Student: A phenylalanine sits on a loop of our target, between an acidic stretch and a helix bearing hydrophobic and basic side chains. The target is a bacterial type II secretion system protein GspE N-terminal domain-containing protein.

Its sequence is: MTTIRSHVLFGQFLLSKGFVNREDIFKARILQKETNLKIGQLAKRRGWLTDLEIEKTLIVQEETYEKFGVIAVREKFLLQSQVNELLEEHDDEYIFFGEALVKAGIIKHKELIEQLKDYNKQRVFDAQTEREESEQSRLS

The starting minibinder is: MTRQERVEEEAEKALKDSAKFKEFARRKKAKAGSEEELKALRRKYRSRYNYYSDKIRSLILQL

Co-folded model of the target and the binder:
């Protein structure tokens, strides 16, 4: 799987067109992070985890690269059923970056759809160009 | 109206409706007076959350 050229992020696309500036991107990322609470934060809000248990889970995660919920269940901080509820809540509340731009008031829904359409066209075009160039040139 | 234009309008509407629903659901959950009521609200709204999530993803893929 390649991450080169065909993986221009939507925020980078909008920035390159001059449609938004870097401050707009920063604000939307912060809002997205505040909206898409991580499982540990959702568990704390419900009183299911303490700050100490979250910290212990994160320390293990840094060493093992396992998902938070997997570690929390193994460490007996949460039941699997509690993790399933937290995952459902996370998914229900989740917004993608474009929705964060709208929620922050940077663009409107109509503008988001228009830019997503243009972004999809650009990604398809870039991917086709890269494949054709790779096929014909056989880069060393 | 072209097929492409209809998909764009439907995607815009779905995003707006999803945002309105999420705000409505958030307000209802914030007013819950007990943990049991809160669990019932989450269960009640789950299918609509899934409906909008699936619909929006499908429409964006068609853009």
């Amino acid at each position: 799987m390649t991450t080169i050229r065909s993986h221009v992020l939507f925020g980078q696309f909008l920035l390159s067109k001059g449609f938004v500036n870097r401050e707009d991107i920063f604000k939307a990322r912060i809002l997205q992070k505040e909206t898409n609470l991580k499982i540990g934060q959702l568990a704390k809000r419900r009183g299911w985890l303490t700050d100490l248990e979250i910290e212990k889970t994160l320390i293990v995660q840094e060493e093992t690269y396992e998902k938070f919920g997997v570690i929390a269940v193994r460490e007996k901080f949460l039941l699997q059923s509690q993790v399933n509820e937290l995952l459902e809540e996370h998914d229900d509340e989740y917004i993608f970056f474009g929705e964060a731009l709208v929620k922050a008031g940077i663009i409107k829904h109509k503008e988001l759809i228009e830019q997503l359409k243009d972004y999809n066209k650009q990604r398809v075009f870039d991917a086709q160009t890269e494949r054709e160039e790779s096929e014909q040139s056989r880069l060393s | 109206m072209t097929r492409q234009e209809r998909v764009e309008e439907e995607a815009e509407k779905a995003l707006k409706d999803s945002a309105k629903f999420k705000e409505f659901a958030r307000r209802k959950k914030a007013k819950a007076g007990s943990e049991e009521e809160l669990k019932a609200l989450r269960r009640k709204y789950r299918s609509r959350y899934n409906y909008y999530s699936d619909k929006i993803r499908s429409l964006i893929l068609q853009l």

How do they meet?

Tutor: The structures and effects on binding all come from a prediction model, so they are presumably sensible guesses, but none is measured. That phenylalanine is the target's F96, and the binder reaches it with L15 from its first helix and I60 from its second. Binder E8, A11, L15 and L63 gather around target I113, while binder K29 and R42 form salt bridges with target E93 and E89. Each variant is compared with the parent sequence, meaning the best design so far.

Student: What do K16D, R46Y and L63A do?

Tutor: The variant ranks far worse. In the parent, binder K16 rests on target H109, binder R46 on target E88, and the terminal L63 on target I113, L116 and K117. The variant has no reliable placement, so I can only infer that losing positive charges and shrinking the leucine is costly.

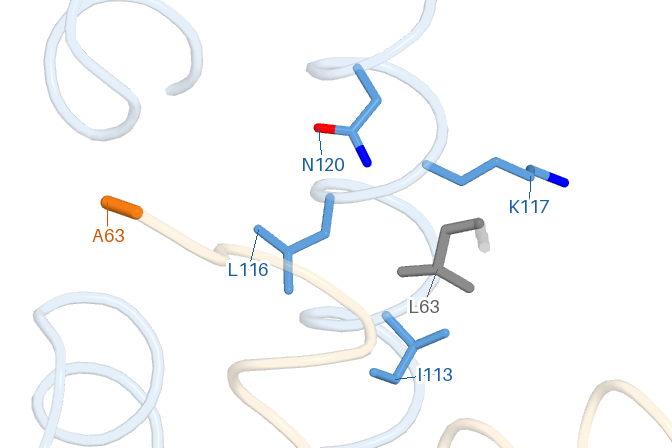
L63A is overlaid near target I113, L116 and K117, with the old side chain gray, the new one orange and target residues blue. These views use one predicted model apiece and draw its polar contacts as dashes; the text counts only contacts that most of the models share.

Student: How about E12R, K16T, K22V and Y49H?

Tutor: That is a much poorer predicted binder, with no dependable pose. E12R puts a positive charge near target K110, and K22V removes a hydrogen bond to the backbone of target Y94. The other mutations alter partners of target H109 and D92, so the cause is unresolved.

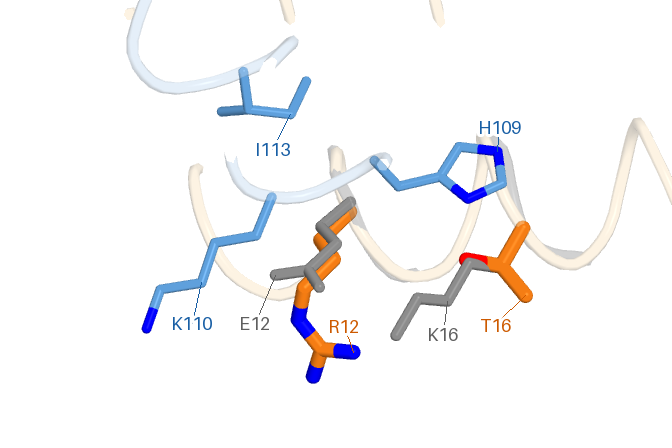
E12R and K16T are overlaid beside target H109, K110 and I113.

Student: And S18K, K22F and K39R?

Tutor: This one ranks better and becomes the parent sequence. Binder S18 has no steady partner, whereas K18 forms a salt bridge with target E99 and a hydrogen bond to the Y94 backbone. F22 gives up its position's bond to that backbone and lies against target E93, and R39 grazes target E88. A long, positive side chain plausibly suits this acidic area, but no mutation is isolated.

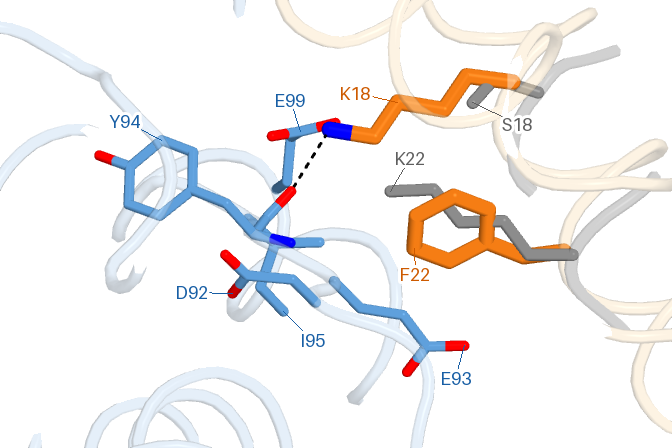
K22F and S18K are shown with target E93, Y94 and E99.

Student: What happens with E8K, E12D, K18H and L63F?

Tutor: The modelled interaction gets far weaker, and the binder's placement is uncertain. E8K turns a salt bridge with target K117 into a likely repulsion, and histidine probably cannot replace K18's bridge to target E99. The changes facing target K110 and I113 may contribute too.

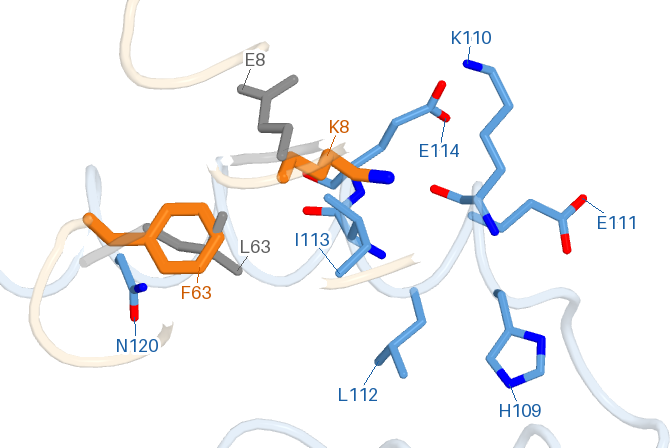
L63F and E8K are overlaid near target K110, I113 and N120.

Student: What about L15M, Y49P and L63I?

Tutor: It ranks far below the parent, without a trustworthy pose. Binder Y49 lies against target D91 and hydrogen-bonds to E93. Proline cannot make that bond and may distort the second helix. Both altered leucines also touch target I113 in the parent.

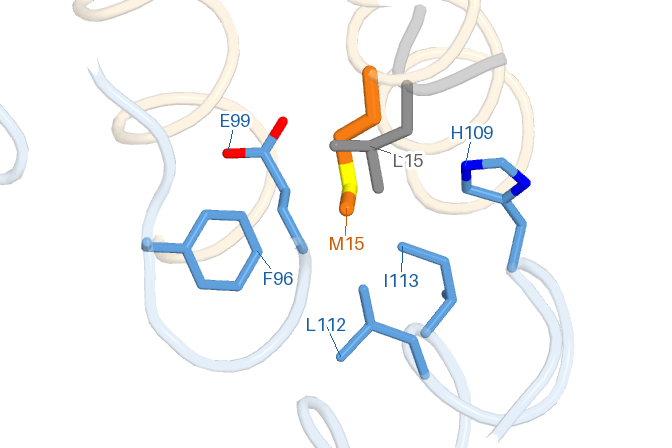
L15M is overlaid among target F96, H109 and I113.

Student: Suppose the mutations are L15F, R39E and L63F.

Tutor: The result is a poorer predicted binder. F15 touches target L112 but loses the leucine's contact with F96. E39 brings a negative charge near target E88, and binder K29 loses its bridge to target E93. F63 adds contacts with target K117 and N120, apparently without compensating.

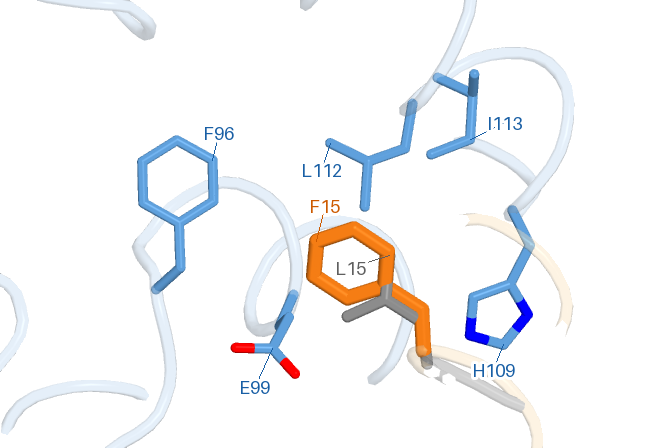
L15F is shown with target F96, H109, L112 and I113.

Student: How do A19Q, Y49R and N50W fare?

Tutor: They rank far worse, despite attractive new contacts. Q19 hydrogen-bonds to target H109, R49 forms salt bridges with target D91 and E93, and W50 leans on target K67 where asparagine makes a hydrogen bond. Meanwhile binder K18 loses its bond to target Y94, and K29 its bridge to target E93. Those losses may outweigh the gains.

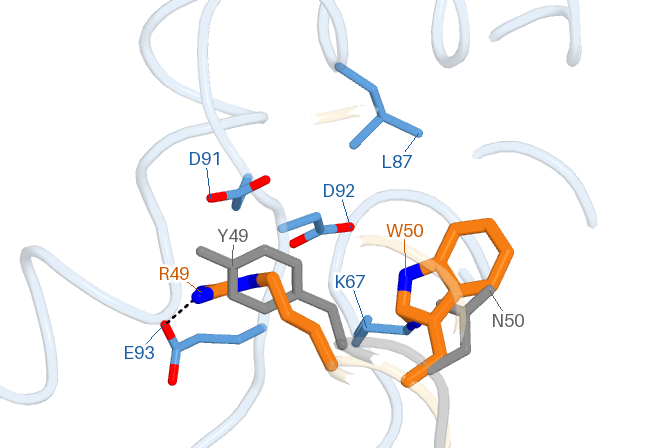
Y49R and N50W appear with target K67, D91 and E93.

Student: And E8F, K29F and R57Y?

Tutor: Predicted binding is much weaker, and no pose is convincing. Phenylalanine can keep neither E8's salt bridge with target K117 nor K29's with target D91 and E93. Tyrosine also replaces an arginine that bonds to the backbone of target T64. These aromatic rings seem poor substitutes for the charges.

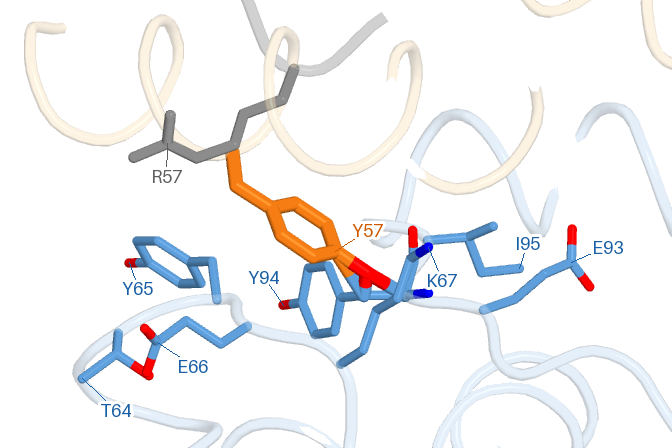
R57Y is shown near target T64, Y65 and E66.

Student: What comes of K18S, F22K and K28E?

Tutor: The ranking is about the same, and the parent stays. S18 gives up target E99 and Y94, but K22 recovers the Y94 backbone bond, and position 28 has no steady partner either way. Perhaps either position can supply that bond. Since undoing S18K and K22F changes little here, we should hesitate to credit them for the earlier gain.

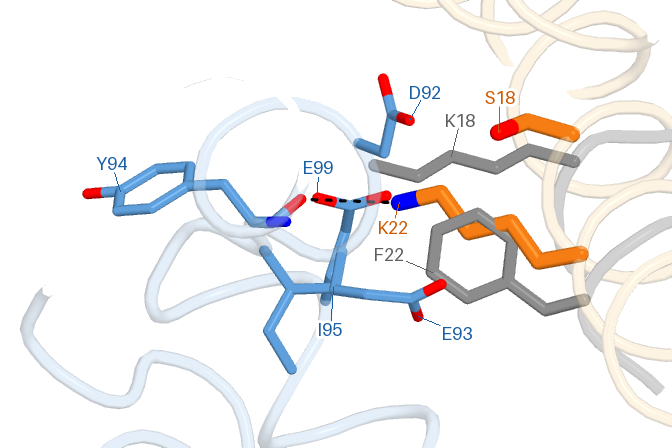
F22K and K18S are drawn with target E93, Y94 and E99.

Student: What about E9N, A11L, F22Q and Y49H?

Tutor: The modelled interaction gets stronger, and all four mutations pass into the parent sequence. Q22 trades the ring's contact with target E93 for hydrogen bonds to the backbones of D92 and Y94. H49 leaves target D91 and E93 to bond with the D92 backbone. L11 offers target I113 more hydrophobic surface than alanine, while position 9 stays out of contact. Backbone bonding and fuller packing are both plausible reasons. Y49H also occurs in a much poorer variant, so its company matters.

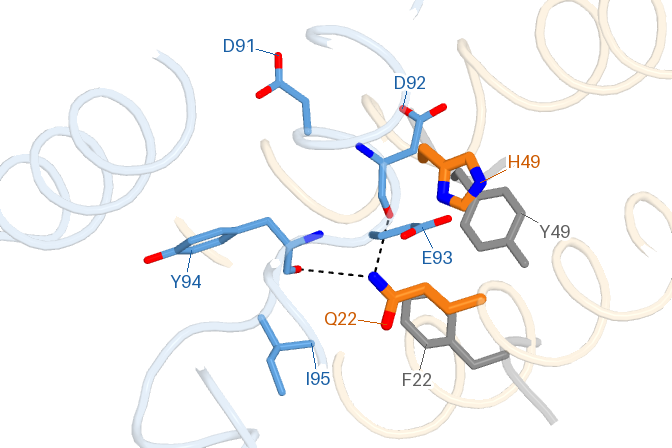
F22Q and Y49H are shown along target D92, E93 and Y94.

Student: From that parent, what do K16N, R46M, S53N and L61V do?

Tutor: They make a far poorer predicted binder. M46 loses the arginine's salt bridge with target E88, the binder shifts, and Q22 loses its backbone bonds. N16 hydrogen-bonds to target H109 and N53 to the backbones of target Y65 and Y94, which seems insufficient repayment. V61 loses only a faint touch on target A127.

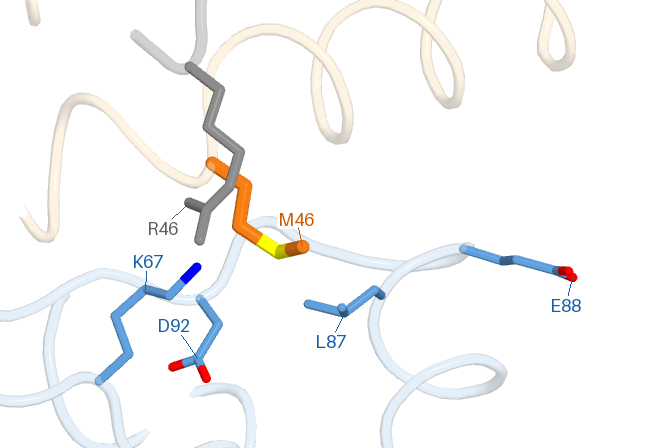
R46M appears with target K67, E88 and D92.

Student: And L15F, K18S and H49I?

Tutor: This variant ranks far worse. F15 again misses target F96, S18 lets go of target Y94 and E99, and I49 loses target D92. The binder moves, and Q22's bonds go too. Unlike the earlier K18S variant, this one leaves neither position 18 nor 22 holding the target's Y94 backbone, which may help explain the difference.

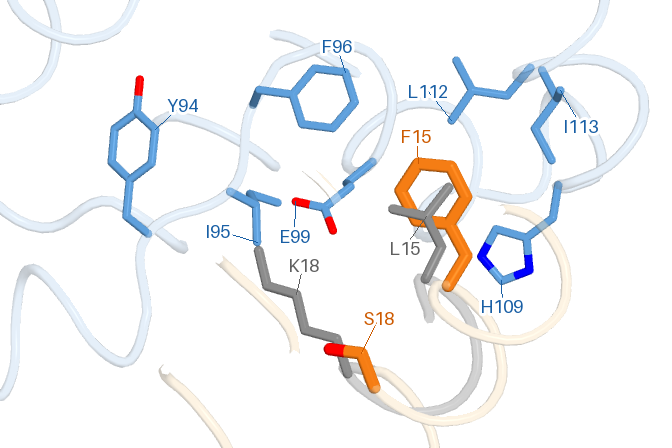
L15F and K18S are shown with target Y94, F96 and E99.

Student: How about K18I, Q22L, R42L and L61M?

Tutor: The modelled interaction weakens greatly, leaving no reliable pose. Hydrophobic side chains at 18 and 22 cannot hydrogen-bond to the target backbone, and the bridges to target E99 and E89 become impossible. Removing binder R42 should relieve repulsion from the target's own R46, but any such benefit appears swamped.

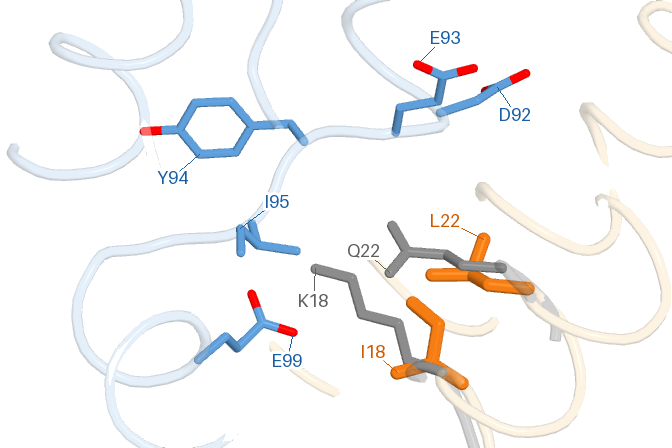
Q22L and K18I are overlaid near target D92, Y94 and E99.

Student: What do L15M, K16R and E35L give?

Tutor: A poorer predicted binder. M15 keeps target F96 and H109 and gains L112, but loses E99 and I113. R16 rests on target H109 as lysine does, and L35 loses only a glancing contact with target W48. The altered fit at position 15 is my likeliest explanation.

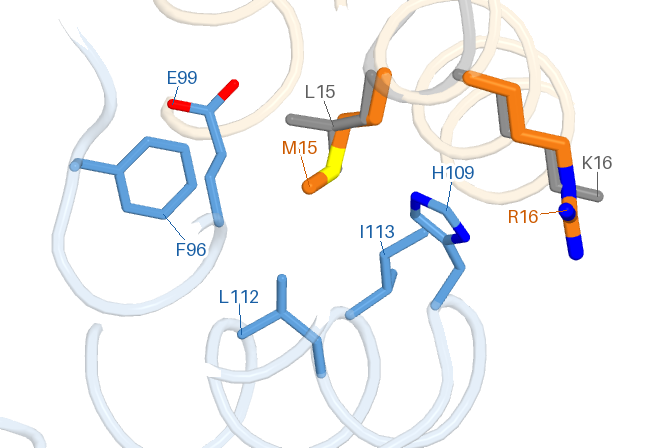
L15M and K16R appear with target F96, H109 and I113.

Student: And L15S, Q22R, R46A and I60V?

Tutor: That combination ranks far worse and cannot be placed with confidence. Both binder residues touching target F96 shrink, and alanine cannot bridge to target E88. Arginine may also fit the target backbone differently from Q22, though these effects cannot be separated.

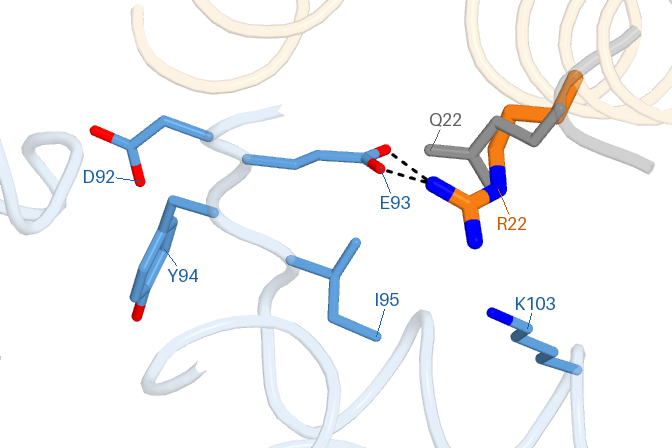
Q22R is shown near target D92, E93 and Y94.

Student: What happens with Q4Y, L11F and R39L?

Tutor: Predicted binding gets much weaker. F11 keeps target I113 and reaches L116, but binder I60 loses that same L116, and L63 loses target K117, suggesting that the ring crowds its neighbours. L39 also forfeits the salt bridge that R39 makes with target E85 in this parent. Position 4 only brushes target K117 either way.

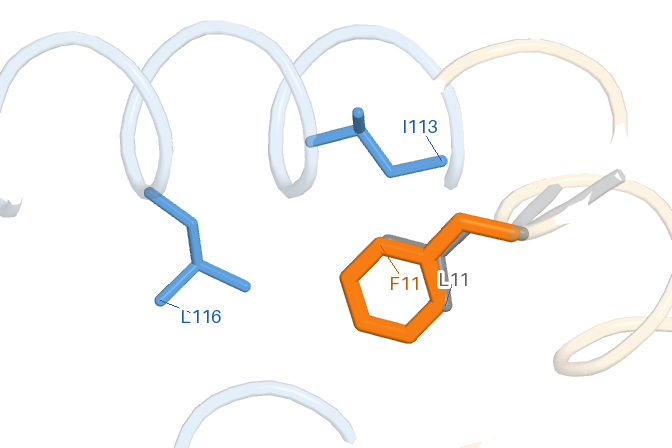
L11F is drawn with target I113 and L116.

Student: How do Q4E, E8D, Q22M and L63F compare?

Tutor: They rank far below the parent. The binder shifts: position 8 moves from target I113 and K117 to N120, while E4 meets target V124 and F63 meets target N120 and R123. M22 loses the backbone bonds, and L11 comes off target I113. The new contacts seem a poor exchange for the old.

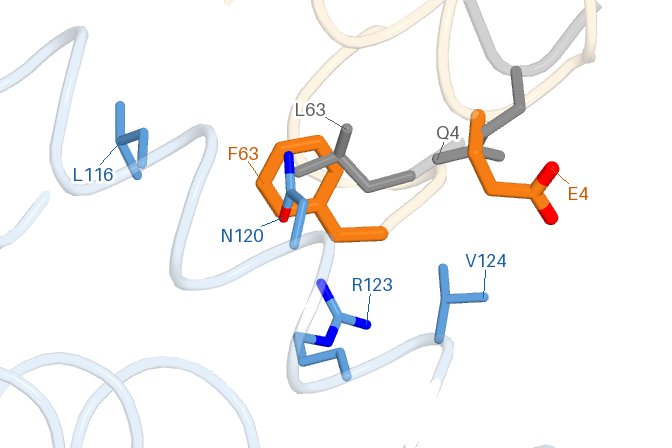
L63F and Q4E are shown near target N120, R123 and V124.

Student: What about R46K, L61R and L63K?

Tutor: It is a much poorer predicted binder. K46 keeps the salt bridge with target E88, but neither R61 nor K63 finds a steady partner. The leucine's contacts with target L116 and K117 vanish, and binder L15 loses target H109 and I113. Positive charge probably suits this hydrophobic and basic surface badly.

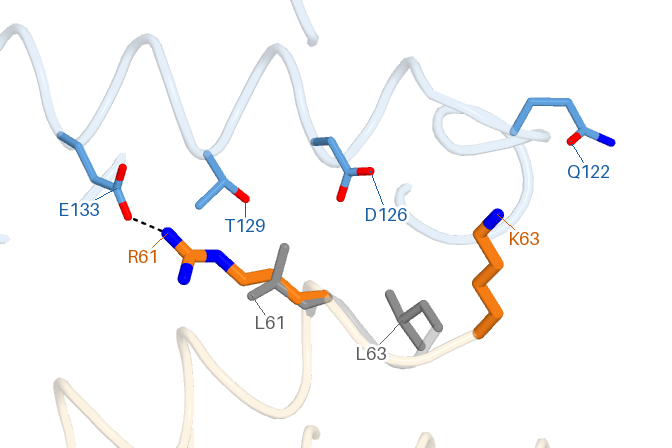
L63K and L61R appear with target Q122, D126, T129 and E133.

Student: And E8A, L11G, E35Q and R57Q?

Tutor: The modelled interaction gets far weaker. A8 and G11 scarcely reach target I113, and the bridge to target K117 is gone. Q35 and Q57 lose touch with target W48 and A127. Uncovering I113 is a plausible cause, and glycine may also loosen the first helix.

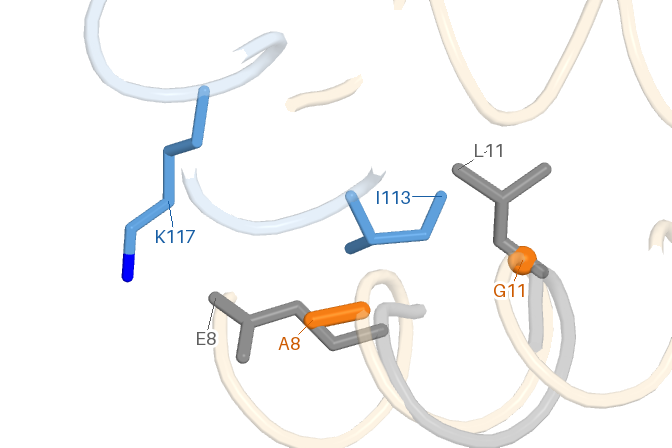
E8A and L11G are shown with target I113 and K117.

Student: Which design ranks best overall?

Tutor: The one carrying E9N, A11L, S18K, K22Q, K39R and Y49H. It ranks far better than the start, and its interface is predicted with confidence.

Its sequence is: MTRQERVENELEKALKDKAKFQEFARRKKAKAGSEEELRALRRKYRSRHNYYSDKIRSLILQL

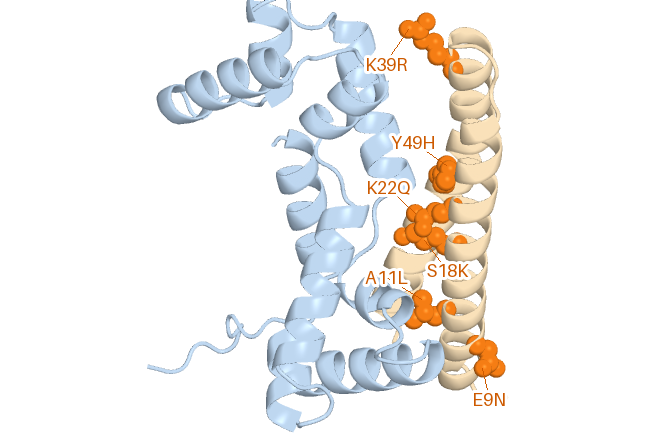
The whole final complex shows the target in pale blue and the binder in pale orange, with side chains that differ from the start as orange spheres.

Student: So what does this target want from a binder?

Tutor: The mutations come in groups, so each preference is an inference. The predictions favor aliphatic side chains at binder L11, L15, I60 and L63, covering target F96, I113 and L116. They favor hydrogen-bond donors at K18, Q22 and H49, facing the backbone of target D92 and Y94. Around these, they favor complementary charges: binder E8 against target K117, and binder K18, K29, R39, R42 and R46 against target E99, E93, E85, E89 and E88, respectively.

They disfavor variants that put phenylalanine at binder positions 11, 15 or 63, shrink or charge those leucines, put proline or glycine in the helices, or swap salt-bridging residues for hydrophobic ones. Avoid gaining new contacts at the expense of the hydrophobic patch or the bonds to the target's backbone.